# Substitutions in a nanobody modelled against an OmpR/PhoB-type domain

The starting design is a 122-residue nanobody (VHH) that sits against the helices and adjoining loops of a bacterial OmpR/PhoB-type domain-containing protein. All structures and binding outcomes here come from computation, not measurement.

Target sequence: MPVSPKEILLLELLLRHRGDVLSRTFIADKVWDMTFDCDSNLVDVNIRRLRQKIDDPFPRKLIHTIRGRGYVIE

Starting design: QVQLQESGGGLVQAGGSLRLSCAASGSVSYIIKAGWYRQAPGKEREFVATIDLDGSTYYADSVKGRFTISRDNAKNTVYLQMNSLKPEDTAVYYCAVAAVVTDGTRYIGTYWGQGTQVTVSS

Modelled complex:
């Protein structure tokens, strides 16, 4: 029984900003209330977990990585 | 706890139609993405169709123009309308659903149906 409230917040943040590439710093601030620049794996780990549930089972991906920029739901 | 109830399979002659349904249990808040897959005996499971949250659809080339995926968000149900059926469409059809679930707390889950047999005779 996995409980992952951060995955929901992450999904809903990306959906609120559909079409906008969100940086790791922006996501960390909005989901984890982080106010400083850090090289945290936290965002990437949670994007991976989210993808395992909503993208990996399907041929068309909802979440896209924009190299050097961040993540987007189109 | 979420379960998927698939229905609508059966035996049909070539050229016929069937409508498959995949109903998600009541603890689902909303479906993020859903799809249909199929597996014929001795073959790997193959993609058939998907539908996203905004209603965007995508189809395997082998079914494009003959099959239509749709969803009813009020009933948390996904459909596959299958027209102009061919013997090659004979398979067990599986629905897959990624959904936000509220059952004491909110989380994201991914679920597969048990499968429904579609048999197309010539």
């Amino acid at each position: 029984m996995p409980v992952s409230p951060k995955e929901i917040l992450l999904l809903e943040l990306l959906l609120r900003h559909r079409g906008d590439v969100l940086s790791r710093t922006f996501i960390a601030d909005k989901v984890w209330d982080m106010t400083f620049d850090c090289d945290s794996n936290l965002v990437d780990v949670n994007i991976r977990r989210l993808r395992q549930k909503i993208d990996d089972p399907f041929p068309r991906k909802l979440i896209h990585t924009i190299r050097g920029r961040g993540y987007v739901i189109e | 706890q979420v379960q998927l109830q698939e229905s609508g399979g059966g035996l049909v002659q070539a050229g016929g139609s069937l409508r498959l349904s995949c109903a998600a249990s009541g603890s689902v808040s909303y479906i993020i993405k859903a799809g249909w897959y199929r597996q014929a005996p001795g073959k790997e499971r193959e993609f058939v169709a998907t539908i996203d949250l905004d209603g965007s659809t995508y189809y395997a080339d082998s079914v494009k123009g003959r099959f239509t995926i749709s969803r009813d968000n009020a009933k948390n149900t996904v459909y596959l309308q299958m027209n102009s059926l061919k013997p090659e469409d004979t398979a067990v059809y599986y629905c897959a659903v990624a959904a936000v679930v509220t059952d004491g707390t909110r989380y994201i889950g991914t679920y597969w149906g048990q499968g429904t047999q579609v048999t197309v005779s010539s």

Residues are numbered sequentially along each chain, rather than by an antibody scheme. The binder's CDR1 and CDR3 cover a helical surface that includes target Ile8, Leu11, Lys53 and Ile54, while CDR2 reaches target Leu15 and Arg18. The target loop from Pro57 to Arg60 rests against all three CDRs and the binder's framework residues Tyr37 and Phe47. Each design is built from, and compared with, the best one so far, called the working design.

## 1. Y30K

Binder Tyr30, in CDR1, only grazes target Leu11 and Glu12. Should the binder carry Y30K, its affinity is predicted to fall. Lys30 makes no lasting contact, despite the nearby acidic Glu12. The aromatic ring may cover the edge of the interface better than a flexible, charged chain.

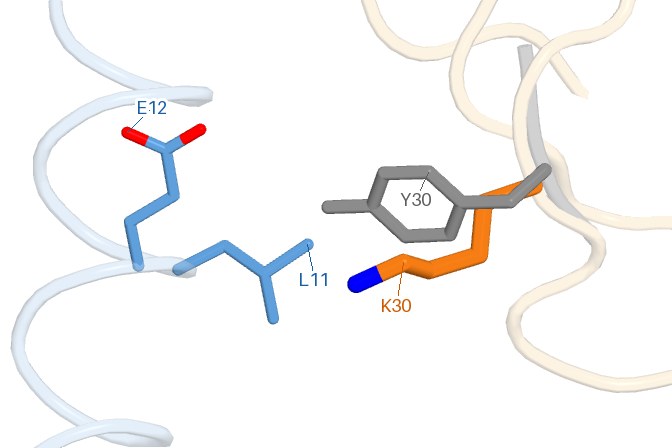
Y30K beside target Leu11 and Glu12, with the old side chain gray, the new one orange and target residues blue. Dashes in these pictures mark polar contacts in a single prediction; some don't hold up in repeat predictions, and the text doesn't count them.

## 2. L53Q and A98S

Binder Leu53 (CDR2) rests on target Leu15, and binder Ala98 (CDR3) on target Ile54 and Phe58. Following L53Q and A98S, the modelled complex is less stable. Gln53 trades Leu15 for a hydrogen bond to target Arg18. Ser98 keeps Ile54 and bonds to the target's Lys53 backbone, but loses Phe58. The new hydrogen bonds apparently do not repay the lost nonpolar packing, though either substitution could be responsible.

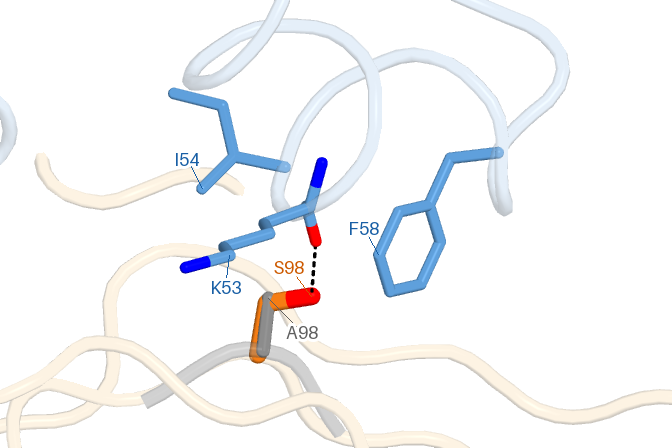
A98S with target Lys53, Ile54 and Phe58.

## 3. A98V

This design changes binder Ala98 alone, adding two methyl groups beside target Ile54 and Phe58. Under A98V, predicted binding is much worse. The binder can no longer be placed reliably on the target. Valine is also nonpolar, so the likely problem is a lack of room for its branched side chain.

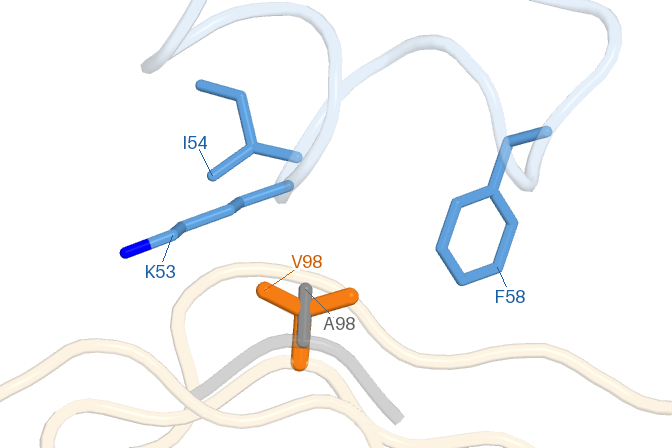
A98V with target Lys53, Ile54 and Phe58.

## 4. Y58R and I108E

Binder Tyr58 (CDR2) lies against target Pro59 and Arg60. Binder Ile108 (CDR3) contacts target Glu7, Ile8, Leu11 and Lys53, and its backbone hydrogen-bonds to Lys53. Relative to the working design, Y58R with I108E computes as strongly negative for binding. No credible bound arrangement emerges. Arg58 would bring positive charge toward Arg60, and Glu108 would put an acid on a largely nonpolar patch beside Glu7; either could be costly.

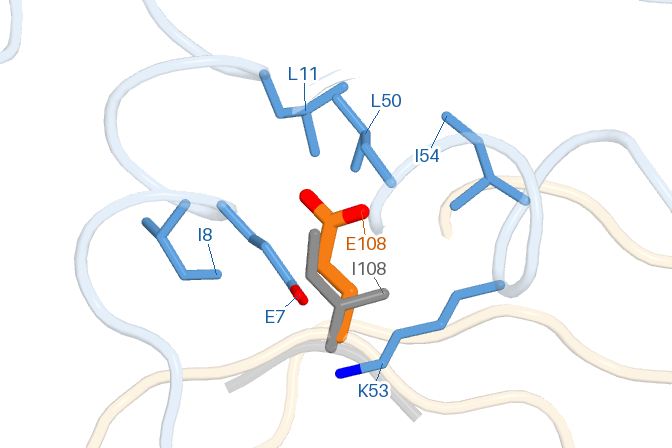
I108E, laid onto the earlier design's pose, with target Glu7, Ile8, Leu11, Leu50, Lys53 and Ile54.

## 5. I32T

Binder Ile32, in CDR1, packs against target Leu11 and Ile54. The predicted verdict on I32T is that it greatly destabilizes binding. The model finds no dependable position for the binder. Threonine keeps the branching but is shorter and carries a hydroxyl, which probably suits these two aliphatic partners poorly.

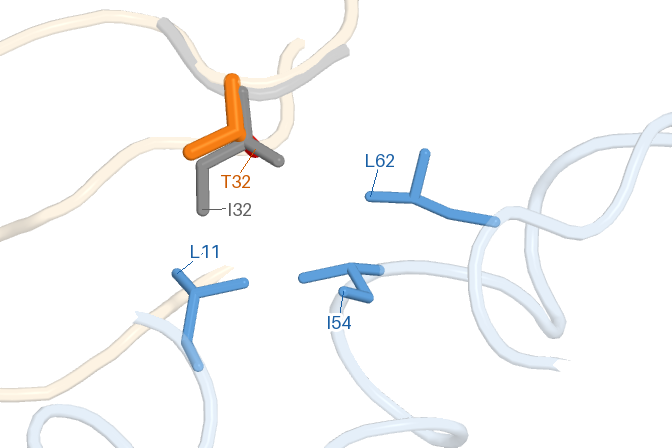
I32T, laid onto the earlier design's pose, with target Leu11, Ile54 and Leu62.

## 6. T50S and T110F

Binder Thr50 (CDR2) touches target Phe58 and Pro59. Binder Thr110 (CDR3) touches target Pro57 and hydrogen-bonds to the target's Lys53 backbone. With T50S and T110F, affinity is expected to rise. Ser50 retains only Phe58, while Phe110 gives up the hydrogen bond and lies against both Pro57 and Phe58. Aromatic rings pack well on proline and on each other, a plausible source of the gain, although the two substitutions are not separated. Both enter the working design.

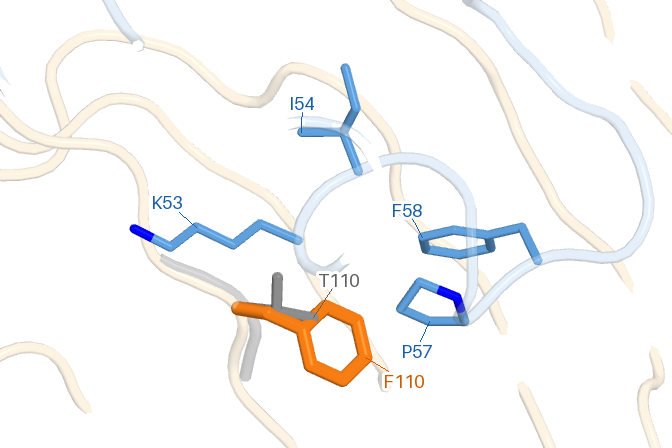
T110F with target Lys53, Ile54, Pro57 and Phe58.

## 7. A34I

Binder Ala34, in CDR1, makes only marginal contact with target Phe58. Following A34I, the complex is predicted to be far less stable. Ile34 engages Phe58 no better. Binder Tyr30 gains a hydrogen bond to target Glu12, but binder Ile108 loses its backbone bond to target Lys53. These distant changes suggest that the added bulk shifts the binder's loops.

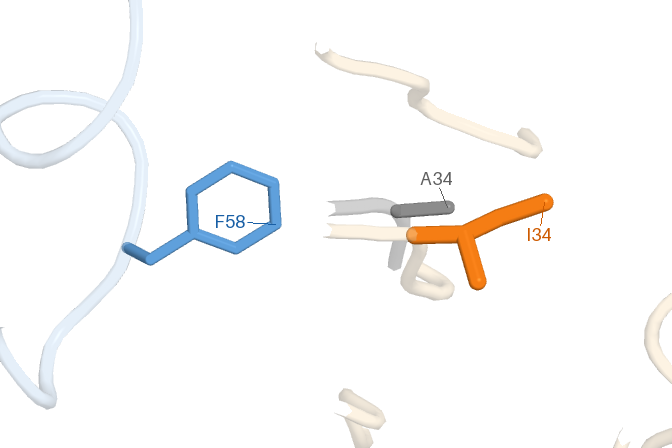
A34I with target Phe58.

## 8. D54K and A98L

Binder Asp54 (CDR2) forms a salt bridge with target Arg18, and binder Ala98 now packs against target Ile54 only. Under D54K and A98L, computed binding is much worse. The bound geometry becomes uncertain. Lys54 would face a like charge, and Leu98 enlarges a position that already rejects valine, so either may suffice.

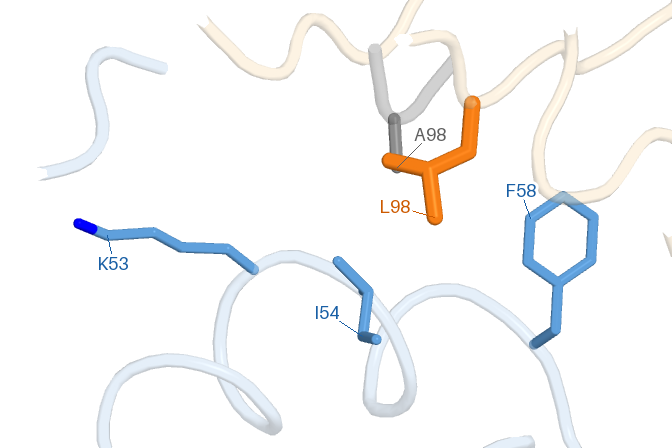
A98L with target Lys53, Ile54 and Phe58.

## 9. A34I and I108T

A34I, at the fringe of target Phe58, is paired here with I108T, replacing the isoleucine that spans target Glu7, Ile8, Leu11 and Lys53. Against the working design, the computed result is strongly negative for binding. Ile34 still only brushes Phe58. Thr108 hydrogen-bonds to Glu7, touches target Leu50 and keeps both Lys53 contacts, but leaves Ile8 and Leu11. Binder Tyr30 again bonds to target Glu12. Because A34I alone is very damaging, the effect of Thr108 remains unclear.

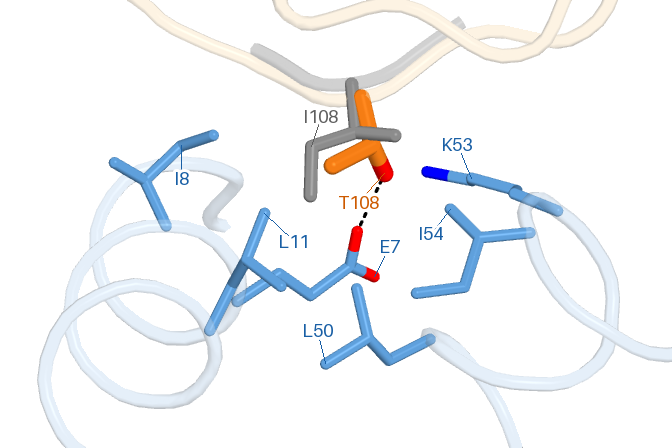
I108T with target Glu7, Ile8, Leu11, Leu50, Lys53 and Ile54.

## 10. G35T

Binder Gly35, at the end of CDR1, lies just within reach of target Phe58. In the model, G35T proves severely destabilizing for binding. No well-defined complex results. Glycine's lack of a side chain may leave the space that Phe58 needs, or permit a backbone shape that threonine disfavors.

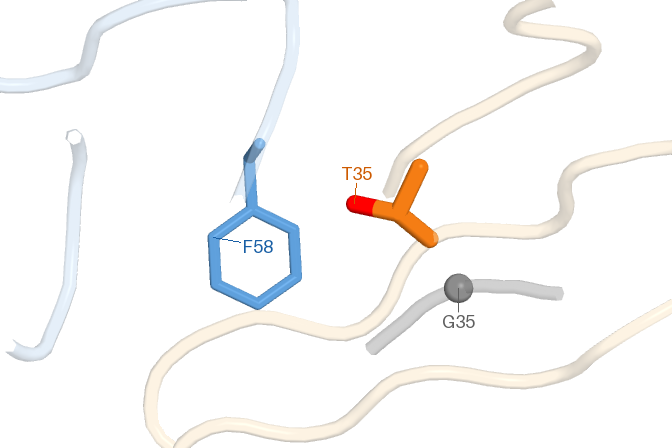
G35T with target Phe58.

## 11. K33Q

Binder Lys33 (CDR1) forms a salt bridge with target Asp55, packs against target Phe58 and hydrogen-bonds to the target's Arg60 backbone. Should the binder carry K33Q, its predicted affinity rises. Gln33 loses the salt bridge but keeps Phe58, reaches target Leu62 and bonds to the backbones of both target Ile54 and Arg60. Binder Asp52 also meets Leu62, while binder Ser50 leaves Phe58. Backbone bonding combined with wider packing seems to matter more here than charge. K33Q is carried forward.

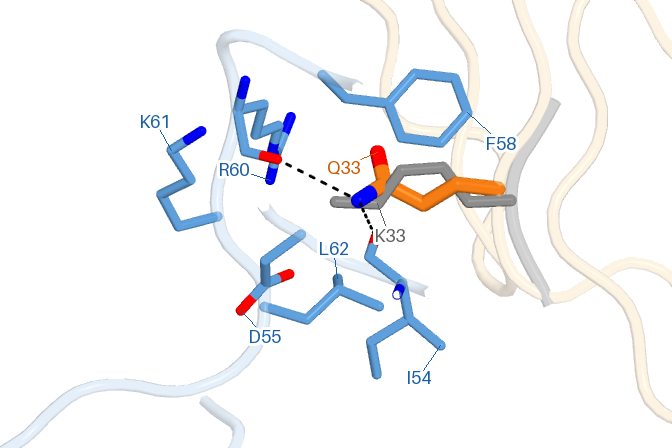
K33Q with target Ile54, Asp55, Phe58, Arg60, Lys61 and Leu62.

## 12. I32V and G35V

Binder Ile32 sits on target Leu11 and Ile54, and binder Gly35 skirts target Phe58. Following I32V and G35V, the computed complex is much less stable. Val32 scarcely reaches its partners, whereas Val35 packs against target Phe58 and Pro59. Binder Tyr30 gains a bond to target Glu12, and binder Asp52 a salt bridge to target Arg18. However, binder Thr105 leaves target Val3, and binder Ile108 loses its backbone bond. The binder probably settles differently, with too little bulk at position 32, too much at 35, or both.

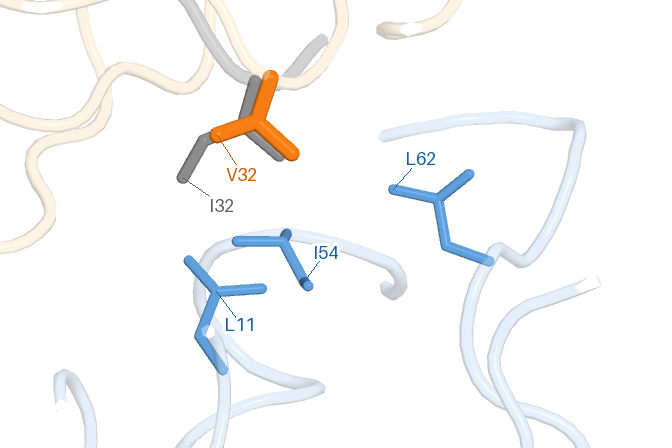
I32V with target Leu11, Ile54 and Leu62.

## 13. D54F and Y107H

Binder Asp54 pairs with target Arg18, and binder Tyr107 (CDR3) touches target Met1. Under D54F and Y107H, modelled binding is better. Phe54 spreads across target Leu15, Arg18, Leu62 and Ile73, and binder Leu53 also reaches Leu62. His107 only skims target Ile8, and binder Thr105 leaves target Val3. Covering a nonpolar patch plausibly outweighs the lost salt bridge, though a contribution from His107 cannot be excluded. Both substitutions join the working design.

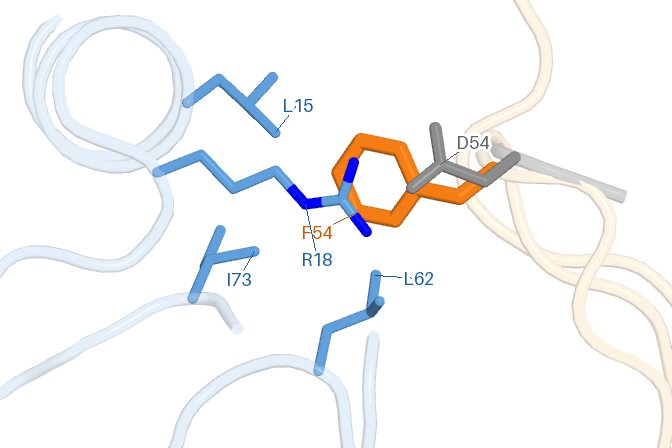
D54F with target Leu15, Arg18, Leu62 and Ile73.

## 14. I32S and A34L

This design replaces binder Ile32, which contacts target Leu11 and Ile54, and binder Ala34, which borders target Phe58. Compared with the working design, I32S with A34L is predicted to be strongly negative for binding. Ser32 is barely in contact with target Ile54 and Leu62, and Leu34 adds no real packing. Binder Tyr30 gains target Leu11 and Leu15, and binder Ser50 regains Phe58, but binder Ile108 loses Leu11 and its backbone bond. Both substitutions resemble earlier unfavorable ones, so the loss may be shared.

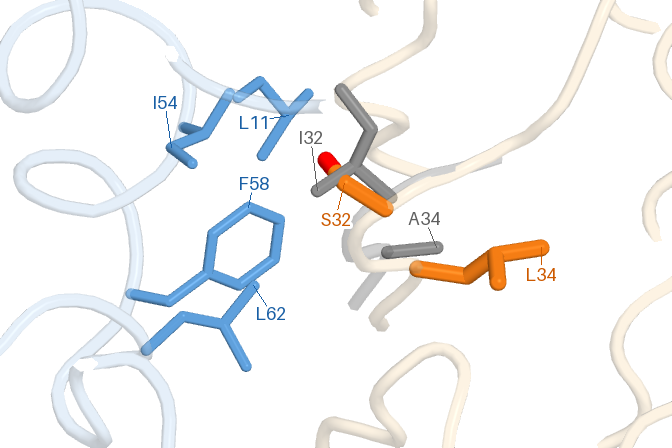
I32S and A34L with target Leu11, Ile54, Phe58 and Leu62.

## 15. A34N and F54Y

Binder Ala34 lies at the edge of target Phe58, while binder Phe54 covers target Leu15, Arg18, Leu62 and Ile73. The computed verdict on A34N with F54Y is destabilizing for binding. Asn34 remains peripheral, and Tyr54 keeps only Leu15 and Arg18. Binder Ala98 loses target Ile54, and binder Ile108 loses its backbone bond. That bond also disappears with A34I alone, hinting at a similar disturbance from position 34.

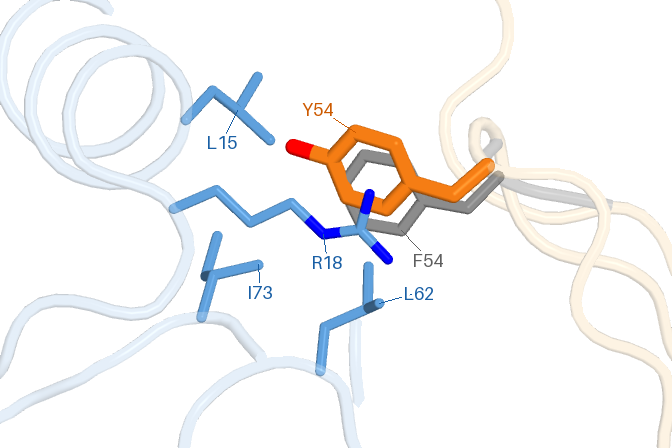
F54Y with target Leu15, Arg18, Leu62 and Ile73.

## 16. Q33R and R106P

In the current working design, binder Gln33 hydrogen-bonds to target Asp55 and the Ile54 and Arg60 backbones, and packs against target Phe58 and Leu62. Binder Arg106 (CDR3) forms a salt bridge with target Glu12. With Q33R and R106P, affinity is expected to hold about steady. Arg33 preserves the backbone bonds and packing and forms a salt bridge with Asp55, while Pro106 exchanges Glu12 for target Pro5. Binder Ser50 regains Phe58, and binder Leu53 leaves Leu62. The substitutions may each be tolerated or may offset one another, and neither is kept.

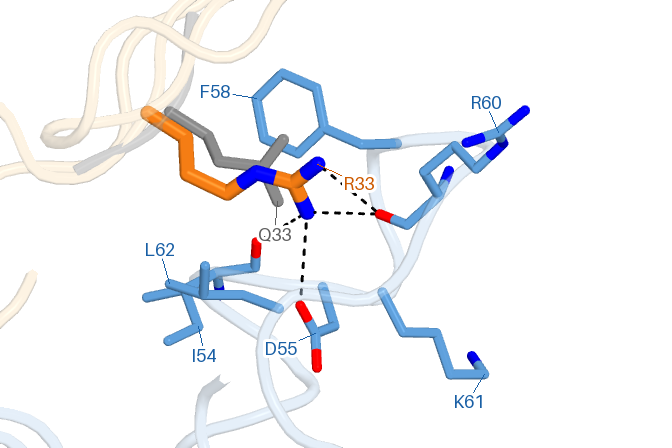
Q33R with target Ile54, Asp55, Phe58, Arg60, Lys61 and Leu62.

## 17. I32F and F54R

Binder Ile32 rests on target Leu11 and Ile54, and binder Phe54 on the patch around target Leu15 and Arg18. Following I32F and F54R, the modelled complex is far less stable. Phe32 extends its packing to target Leu15 and Leu62. Arg54 retains only Arg18, bringing two positive charges close together, and binder Leu53 leaves Leu62. Repulsion and lost packing are likely causes, but the larger Phe32 could also crowd the interface.

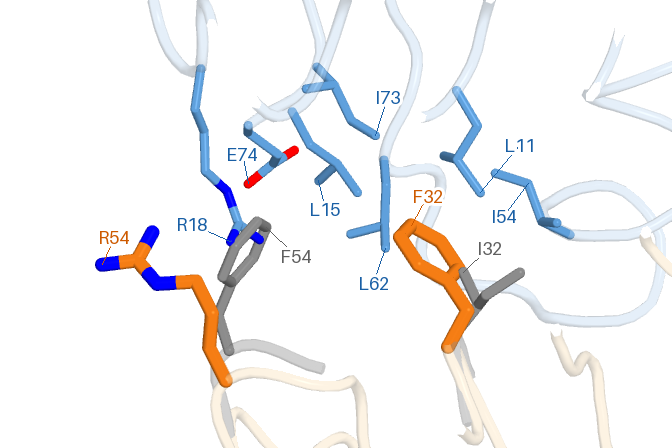
I32F and F54R with target Leu11, Leu15, Arg18, Ile54, Leu62, Ile73 and Glu74.

## 18. F54Y

Here F54Y is made alone, adding a hydroxyl to the binder ring that contacts target Leu15, Arg18, Leu62 and Ile73. Under F54Y, predicted binding is essentially unaffected. Tyr54 holds Leu15 and Arg18 without the other two, suggesting that these are the ring's more important partners. The result also points to A34N as the source of the loss in design 15. Phe54 is retained.

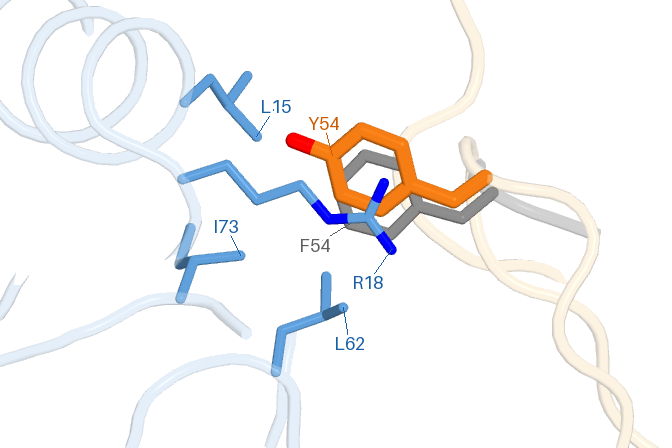
F54Y with target Leu15, Arg18, Leu62 and Ile73.

## The final design and what the target favors

The best design overall is design 13, which carries K33Q, T50S, D54F, Y107H and T110F. It is predicted to bind far better than the starting design, and its interface is modelled with confidence.

Final design: QVQLQESGGGLVQAGGSLRLSCAASGSVSYIIQAGWYRQAPGKEREFVASIDLFGSTYYADSVKGRFTISRDNAKNTVYLQMNSLKPEDTAVYYCAVAAVVTDGTRHIGFYWGQGTQVTVSS

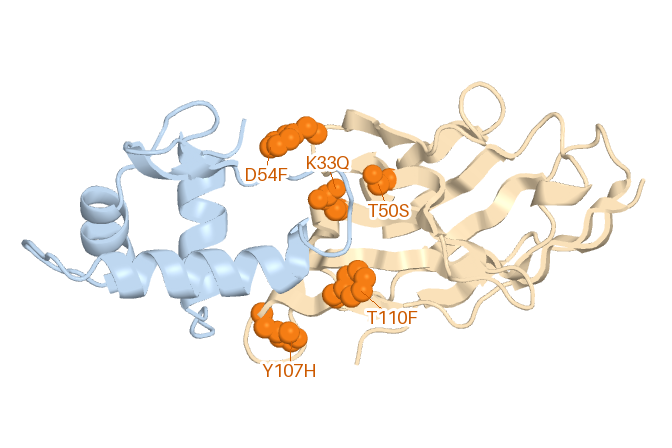
The final complex, with the target pale blue, the binder pale orange and side chains that differ from the start as orange spheres.

The predictions favor nonpolar coverage of the target's helical face. Binder Ile32 serves target Leu11 and Ile54, while binder Ile108 packs against target Ile8 and Leu11 and holds a backbone bond to target Lys53 that several weaker designs lose. Only at position 32 is the need for such a side chain shown by a single substitution.

Aromatic rings are favored on either flank, although both arrive in paired substitutions: phenylalanine or tyrosine at binder position 54, over target Leu15 and Arg18, and phenylalanine at binder position 110, over target Pro57 and Phe58. Between them, binder position 33 suits glutamine, and possibly arginine, which bond to the target's Ile54 and Arg60 backbones while packing against Phe58 and Leu62. At the rim, binder position 30 prefers tyrosine to lysine.

The predictions argue against enlarging binder Ala34, Gly35 or Ala98, and against a small or polar residue at position 32. With less certainty, they disfavor positive charge facing target Arg18 and charged replacements for binder Tyr58 or Ile108. On this surface, a close fit appears to count for more than an extra hydrogen bond or salt bridge.